Client: The target is a Metallosphaera RNA-binding protein involved in rRNA processing: MERVLPSIVKHVKQVPMGRFVKSVLNEKWLVAANPNLDYSREDPTGLILLDSGGRRVGKVLDVLGPIENPLLLVEPLTREEPRGDVFLEMPRIGRKRGGKR

The starting binder is a nanobody, numbered sequentially along its chain: QVQLVESGGGSVQAGGSLRLSCAASGSTSNIILMGWFRQAPGKEREGVAALIVRKGSAYYANSVKGRFTVSLDNAKNTVYLQMNSLKPEDTALYYCAAYVLHILGQPPPDIDEYWGQGTQVTVSA

Computed backbone of the complex, before any changes:
């Protein structure tokens, strides 16, 4: 099964998450995560967050919080936190194999 | 509505060890992160170690990796910092912090910070 992302899951996808919530720990971010996704099936750790303009703004370190209000622990890639919604960059979904897709 | 009390600070010679404790009380069920920070005179407060409460994942500053270990006793709502191989550079006031998730019905959730009063650690050469 392809993921429940956009129907063209054979190439790079942007999954809507939420907004920056708070700076925590040694200048990491907490970012609201999409509560409708199953993070036990699709672990976002190591993936990149994009802002609405498609710029890379953070890297996911971990997922935490209750199932109904999930949060991403994020390493910033920019000096300032994103001001709007962020999106999870998914380079490939539902495929197994070596190499780049 | 969360209170944090640190203990275990003191003076020790370089190479020694100390164990800090931070007991949390009050409305502790929604603590999502707990951590240790320190502040030496004339310096900014810096993160030392932190722990994701539900997962037990720990994060450390590079300067303390391999020497400090953070852990949690869930039954007592107490986080510990085991500090080994202490150096004079570790001299600081050590604070415990907790981040508490407040669910207000709609995302994004609110996150409050709570801080202890600090416990002094002094490491002599």
């Amino acid at each position: 099964m392809e993921r429940v992302l956009p129907s063209i899951v054979k190439h790079v996808k942007q999954v809507p998450m939420g907004r920056f919530v708070k700076s925590v720990l040694n200048e990491k971010w907490l970012v609201a995560a999409n509560p409708n996704l199953d993070y036990s099936r699709e672990d976002p750790t190591g993936l990149i967050l994009l802002d609405s303009g498609g710029r890379r703004v953070g890297k996911v370190l971990d997922v935490l919080g209750p199932i109904e209000n999930p949060l991403l622990l994020v390493e910033p890639l920019t000096r300032e936190e994103p001001r709007g919604d962020v999106f999870l960059e998914m380079p490939r979904i539902g495929r197994k194999r070596g190499g780049k897709r | 509505q969360v209170q944090l009390v640190e203990s275990g600070g003191g003076s020790v010679q370089a190479g020694g060890s100390l164990r800090l404790s931070c007991a949390a009380s009050g409305s502790t069920s929604n603590i999502i992160l707990m951590g240790w920070f320190r502040q030496a005179p004339g310096k900014e407060r810096e993160g030392v170690a932190a722990l994701i409460v539900r997962k037990g994942s720990a994060y450390y500053a590079n300067s303390v990796k391999g020497r400090f270990t953070v852990s949690l006793d869930n039954a007592k709502n107490t986080v510990y910092l085991q500090m080994n191989s202490l150096k004079p550079e570790d001299t600081a006031l050590y604070y415990c912090a907790a981040y508490v998730l407040h669910i207000l019905g709609q995302p994004p959730p609110d996150i409050d910070e709570y801080w202890g009063q600090g416990t002094q650690v002094t490491v002599s050469a």

Consultant: The structures are modelled, so every effect on binding is a prediction, not a measurement.

Client: Does mutating the binder's leucine 101 to arginine and proline 108 to glutamate make it a weaker or stronger partner?

Consultant: Weaker, by prediction, so the start remains the working design. In CDR3, Leu101 rests against target Pro66. Arginine adds packing and hydrogen bonds to the target backbone at Gly65 and Asn69, but binder Leu33 loses target Leu30. Burying a charge may outweigh the gains. Neither residue at 108 makes lasting contact.

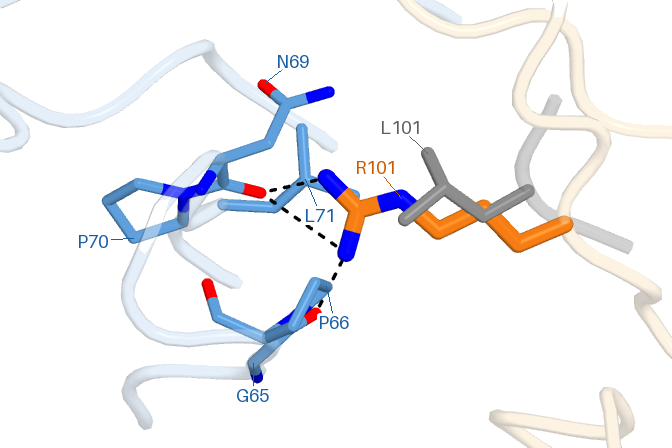
Leucine 101 to arginine near target Gly65, Pro66 and Asn69, with the old side chain gray, the new orange and the target's residues blue. Throughout, dashed lines are the polar contacts of just the one model drawn; the description keeps to bonds found in a majority of the models.

Client: Does leucine 33 to arginine, with tyrosine 59 to lysine, favour binding or disfavour it?

Consultant: Disfavours it, in the model, and the pose shifts. Leu33 in CDR1 covers the target's hydrophobic Val24, Leu30 and Leu64, a patch arginine abandons. In CDR2, lysine gives up tyrosine's hydrogen bond to target Asp62 and its packing against Leu73.

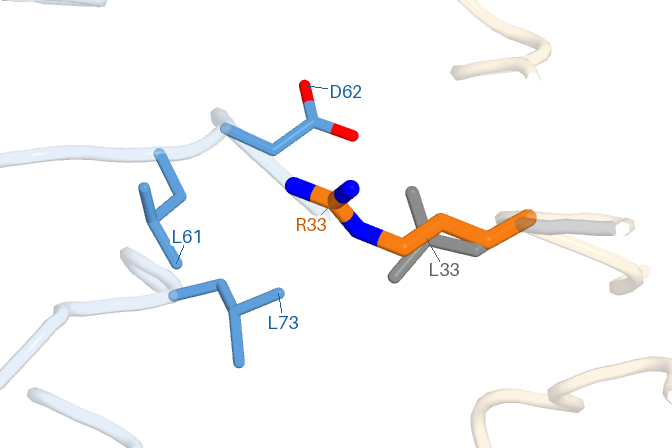
Leucine 33 to arginine near target Leu61, Asp62 and Leu73, with the old binder overlaid on the new pose.

Client: With leucine 101 to aspartate and isoleucine 111 to methionine, would the complex be more or less stable?

Consultant: Far less stable, as predicted. Ile111 in CDR3 sits against target Val21, Lys22 and Leu30, whereas flexible methionine only grazes Lys22. Aspartate still meets target Pro66, whose nonpolar ring probably suits a charge poorly.

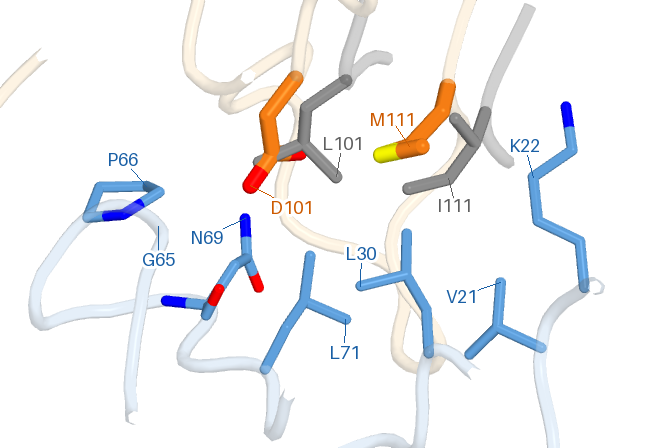
Leucine 101 to aspartate and isoleucine 111 to methionine near target Val21, Lys22, Leu30 and Pro66.

Client: How do leucine 33 to glycine and leucine 101 to aspartate affect recognition of the target?

Consultant: Predicted recognition suffers greatly, and no reliable binding arrangement emerges. Glycine removes the side chain covering target Val24, Leu30 and Leu64, and losing two hydrophobic leucines together is plausibly too costly.

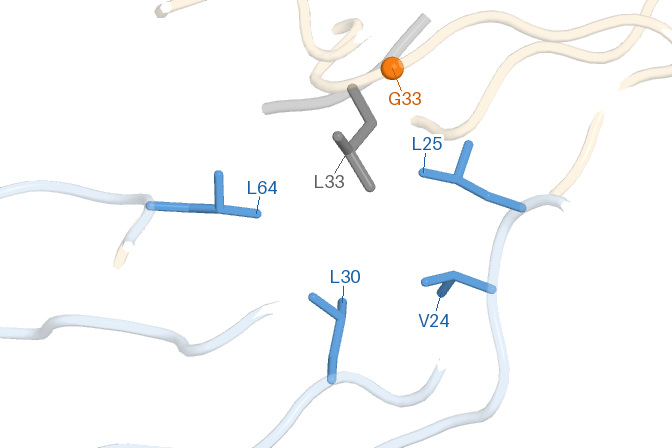
Leucine 33 to glycine with target Val24, Leu30 and Leu64.

Client: Is the variant with asparagine 30 to serine and isoleucine 111 to valine a weaker or stronger partner?

Consultant: Stronger, the model suggests, and both mutations enter the working design. The smaller valine keeps target Lys22 and Leu30 while easing off Val21, and binder Ile103 gains target Pro66, perhaps because the loop settles differently. Position 30 has no persistent contact before or after.

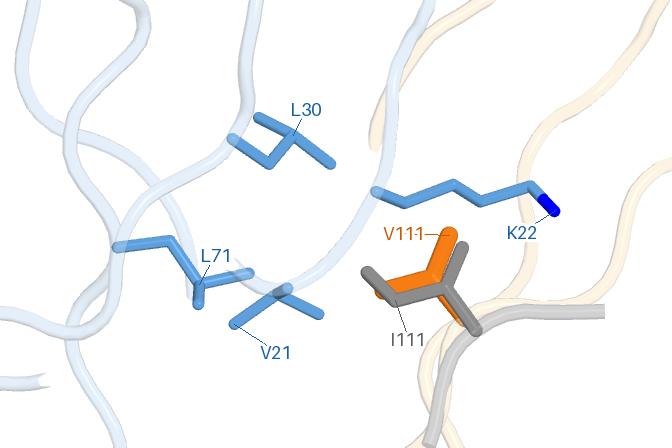
Isoleucine 111 to valine beside target Val21, Lys22 and Leu30.

Client: Do arginine 54 to threonine and proline 109 to isoleucine favour or disfavour binding?

Consultant: Neither, by prediction, so they are not kept. Threonine drops arginine's faint contact with target Gly65. Isoleucine lies against target Asn69 and Leu71, which proline only brushes, with no evident net benefit.

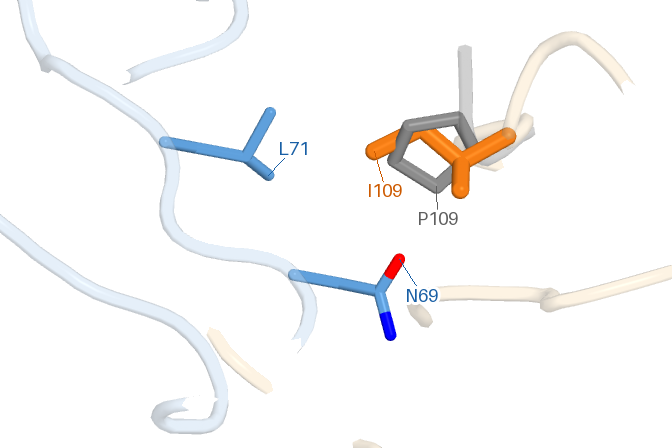
Proline 109 to isoleucine beside target Asn69 and Leu71.

Client: Would lysine 55 to serine and proline 108 to glycine make the complex more or less stable?

Consultant: About equally stable, as modelled, and the working design stands. Serine gives up a salt bridge to target Asp62 and a hydrogen bond to the Val63 backbone, while glycine loses a glancing touch on target Val21. The contacts don't explain why this costs so little.

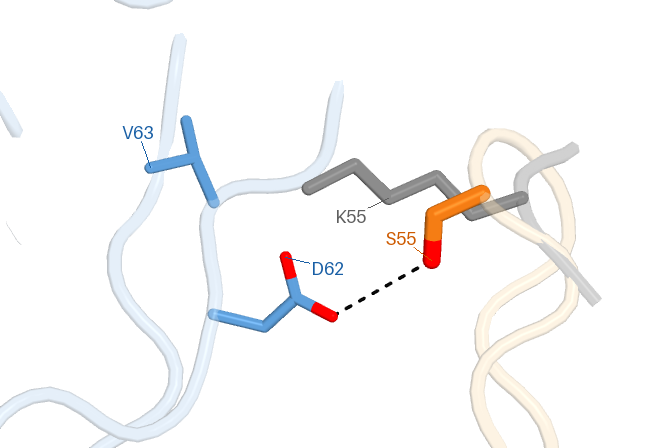
Lysine 55 to serine beside target Asp62 and Val63.

Client: What happens to recognition with isoleucine 52 to methionine and arginine 54 to leucine?

Consultant: It is predicted to suffer. Methionine keeps target Leu64 but trades Asp62 for Leu73, and leucine leans on target Gly65. Binder Lys55 loses its hydrogen bond, and binder Leu33 and Ile103 each lose some packing, so reshaping CDR2 may disturb the wider fit.

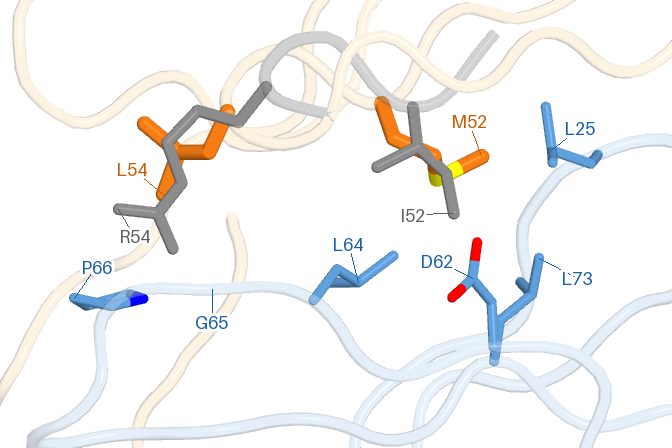
Isoleucine 52 to methionine and arginine 54 to leucine near target Asp62, Leu64, Gly65 and Leu73.

Client: Do serine 57 to histidine and glutamate 113 to glutamine give a weaker or stronger partner?

Consultant: Stronger, by prediction, and both carry forward. Histidine preserves serine's hydrogen bond to target Asp62 and adds packing there. Glutamine surrenders the salt bridge to target Lys22, hardly reaching it. Histidine's ring may supply the gain, but this step cannot separate the two mutations.

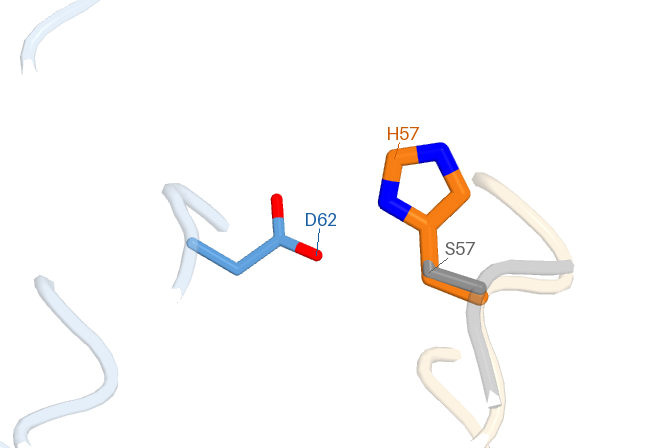
Serine 57 to histidine beside target Asp62.

Client: Does tyrosine 99 to methionine, with leucine 101 to methionine, favour binding or disfavour it?

Consultant: Strongly disfavours it, in the model. Tyr99 in CDR3 lies against target Lys22 and Val24 and hydrogen-bonds to the Leu25 backbone; methionine retains only Val24. Although binder Met101 gains contacts, binder Leu33 loses its entire hydrophobic patch, suggesting that tyrosine's ring helps seat it.

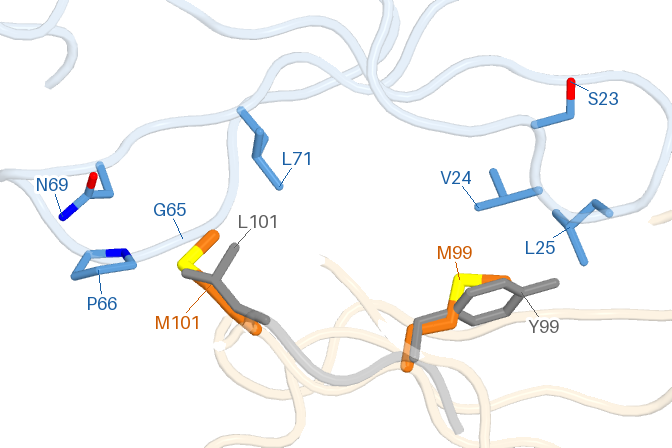
Tyrosine 99 and leucine 101 to methionine near target Val24, Leu25, Pro66 and Leu71.

Client: If leucine 33 to isoleucine and arginine 54 to glutamine go in, is the complex more or less stable?

Consultant: More stable, as computed, and both join the working design. Isoleucine covers the same target Val24, Leu30 and Leu64 with different branching. Glutamine hydrogen-bonds to the backbone of target Gly65, which arginine only skims at this stage. Either mutation could account for the gain.

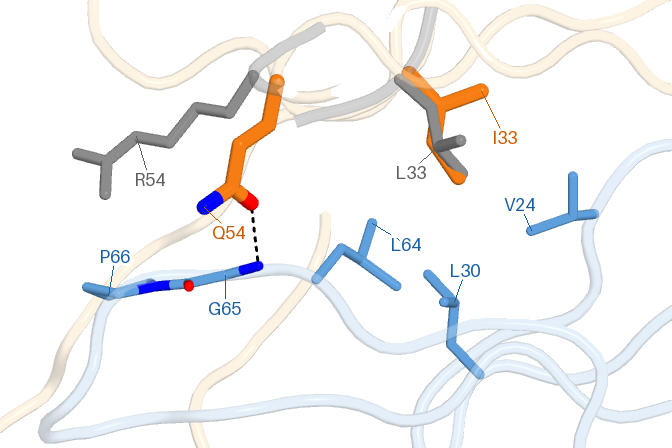
Leucine 33 to isoleucine and arginine 54 to glutamine near target Val24, Leu30, Leu64 and Gly65.

Client: I wonder how lysine 55 to arginine and tyrosine 99 to glutamate affect recognition.

Consultant: Predicted recognition suffers badly. Arginine forms salt bridges with target Asp43 as well as Asp62, and glutamate with target Lys22. However, hydrogen bonds to the target backbone at Val63 and Leu25 disappear, and binder Ile33 loses target Leu30. Charge pairing seems a poor substitute for that fit.

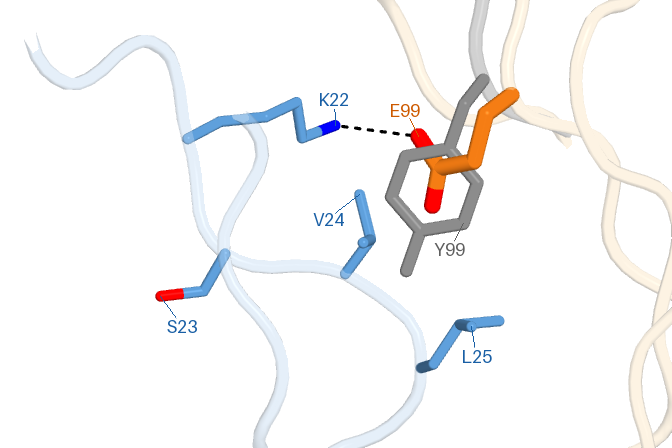
Tyrosine 99 to glutamate beside target Lys22, Val24 and Leu25.

Client: Is the variant with tyrosine 99 to arginine and leucine 101 to phenylalanine a weaker or stronger partner?

Consultant: Far weaker, by prediction, with no dependable placement on the target. New contacts are therefore unknown, but arginine would replace an aromatic ring with a positive charge near target Lys22, which could repel it.

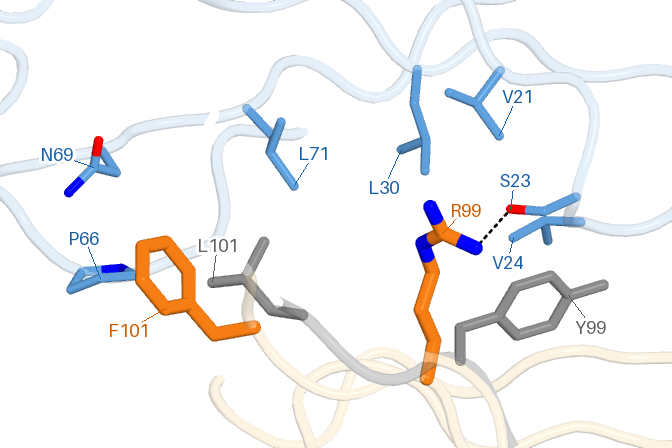
Tyrosine 99 to arginine and leucine 101 to phenylalanine with target Val24, Leu30 and Pro66.

Client: Do proline 109 to threonine and valine 111 to tryptophan favour or disfavour binding?

Consultant: They heavily disfavour it, as modelled. In the working design, binder Pro109 now rests on target Asn69 and Leu71, and threonine loses both. Binder Val111 reaches target Val21, Lys22 and Leu30; tryptophan misses Leu30, perhaps being too bulky to settle in.

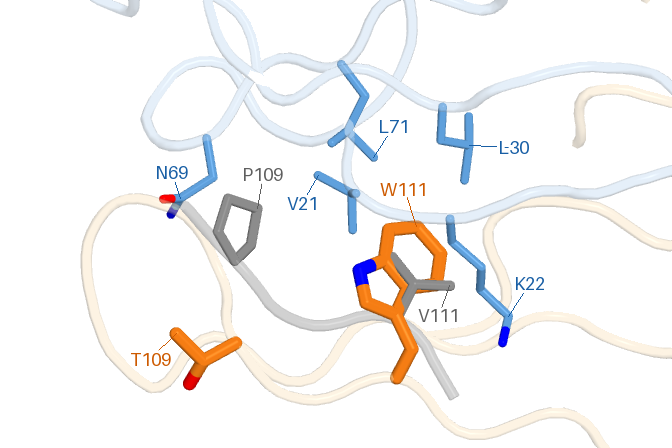
Proline 109 to threonine and valine 111 to tryptophan near target Val21, Lys22, Leu30, Asn69 and Leu71.

Client: Would isoleucine 33 to valine and histidine 57 to isoleucine leave the complex more or less stable?

Consultant: Less stable, the model predicts. Valine, one carbon shorter, scarcely reaches target Val24 and Leu64. Isoleucine's side chain cannot replace histidine's hydrogen bond to target Asp62, and binder Tyr59 loses its own bond to that carboxylate.

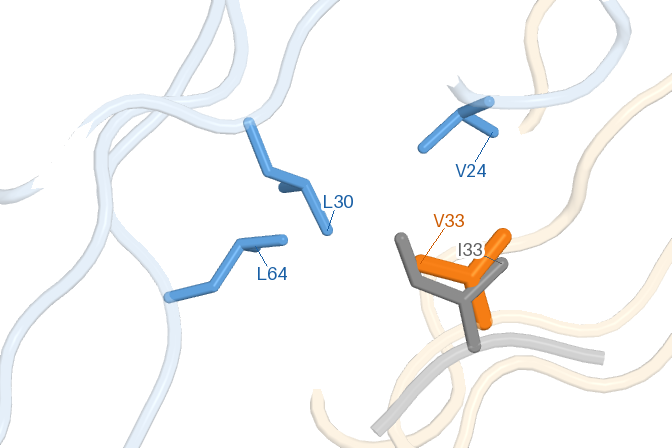
Isoleucine 33 to valine beside target Val24, Leu30 and Leu64.

Client: How does recognition respond to glutamine 54 to phenylalanine and leucine 101 to phenylalanine?

Consultant: It is expected to suffer. Binder Phe54 forfeits the hydrogen bond to target Gly65. The ring at 101 extends beyond target Pro66 to Asn69 and Leu71, but binder Ile103 loses its own contact with Asn69, possibly through crowding.

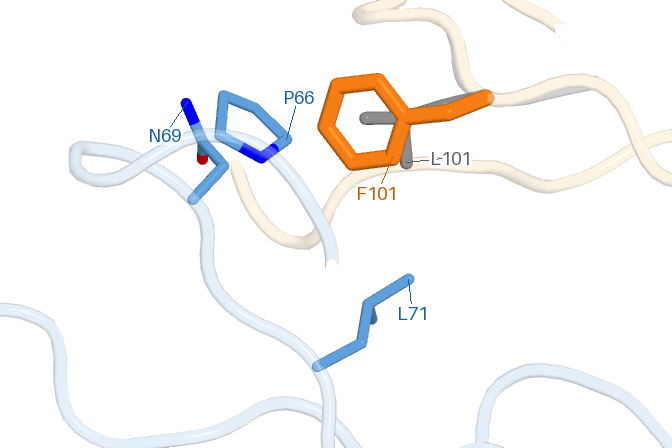
Leucine 101 to phenylalanine beside target Pro66, Asn69 and Leu71.

Client: Do tyrosine 99 to valine and leucine 101 to valine make a weaker or stronger partner?

Consultant: Much weaker, by prediction. Binder Val99 keeps target Val24 but loses Lys22 and the Leu25 hydrogen bond. Binder Val101 leaves target Pro66 and merely grazes Leu71. Both side chains look too short.

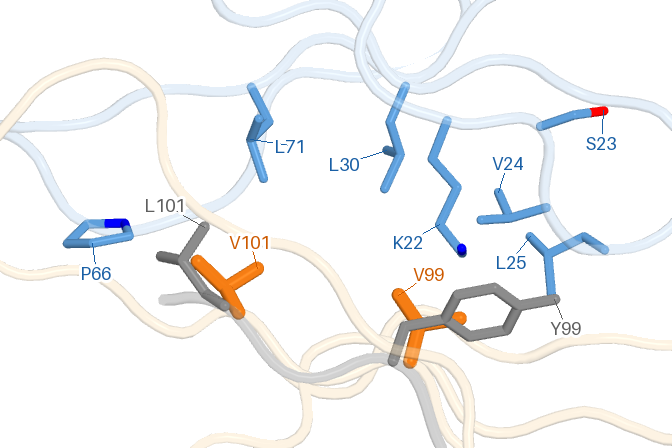
Tyrosine 99 and leucine 101 to valine near target Lys22, Val24, Leu25 and Pro66.

Client: Which design comes out best overall?

Consultant: The working design carrying asparagine 30 to serine, leucine 33 to isoleucine, arginine 54 to glutamine, serine 57 to histidine, isoleucine 111 to valine and glutamate 113 to glutamine. It is predicted to bind far better than the start, with a confidently modelled interface.

Its sequence is: QVQLVESGGGSVQAGGSLRLSCAASGSTSSIIIMGWFRQAPGKEREGVAALIVQKGHAYYANSVKGRFTVSLDNAKNTVYLQMNSLKPEDTALYYCAAYVLHILGQPPPDVDQYWGQGTQVTVSA

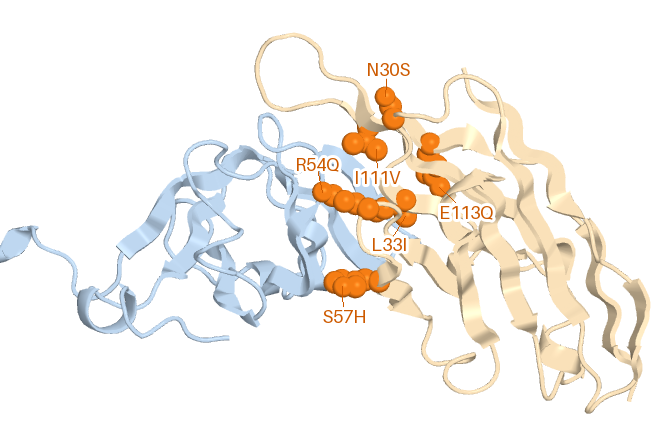
The final complex, with the target pale blue, the binder pale orange and side chains differing from the start as orange spheres.

Client: What does this target want from a binder?

Consultant: The predictions favour well-fitted hydrophobic cover for target Val24, Leu30 and Leu64. On the binder, that means isoleucine or leucine at 33, compact valine at 111, isoleucines at 32 and 52, and tyrosine at 99, which combines packing with a hydrogen bond to the target backbone. Every step replacing that tyrosine fares far worse. Binder Leu101, Ile103 and Pro109 extend the cover to target Pro66, Asn69 and Leu71.

They also favour hydrogen-bond donors: binder His57 and Tyr59 for target Asp62, and binder Gln54 for target Gly65. Salt bridges from binder 55 and 113 each appear dispensable.

They argue against charges at binder 33, 99 or 101, shorter side chains there, and bulk at 111; extra contacts alone are no guarantee. Because the mutations come in pairs, each single-position preference remains an inference.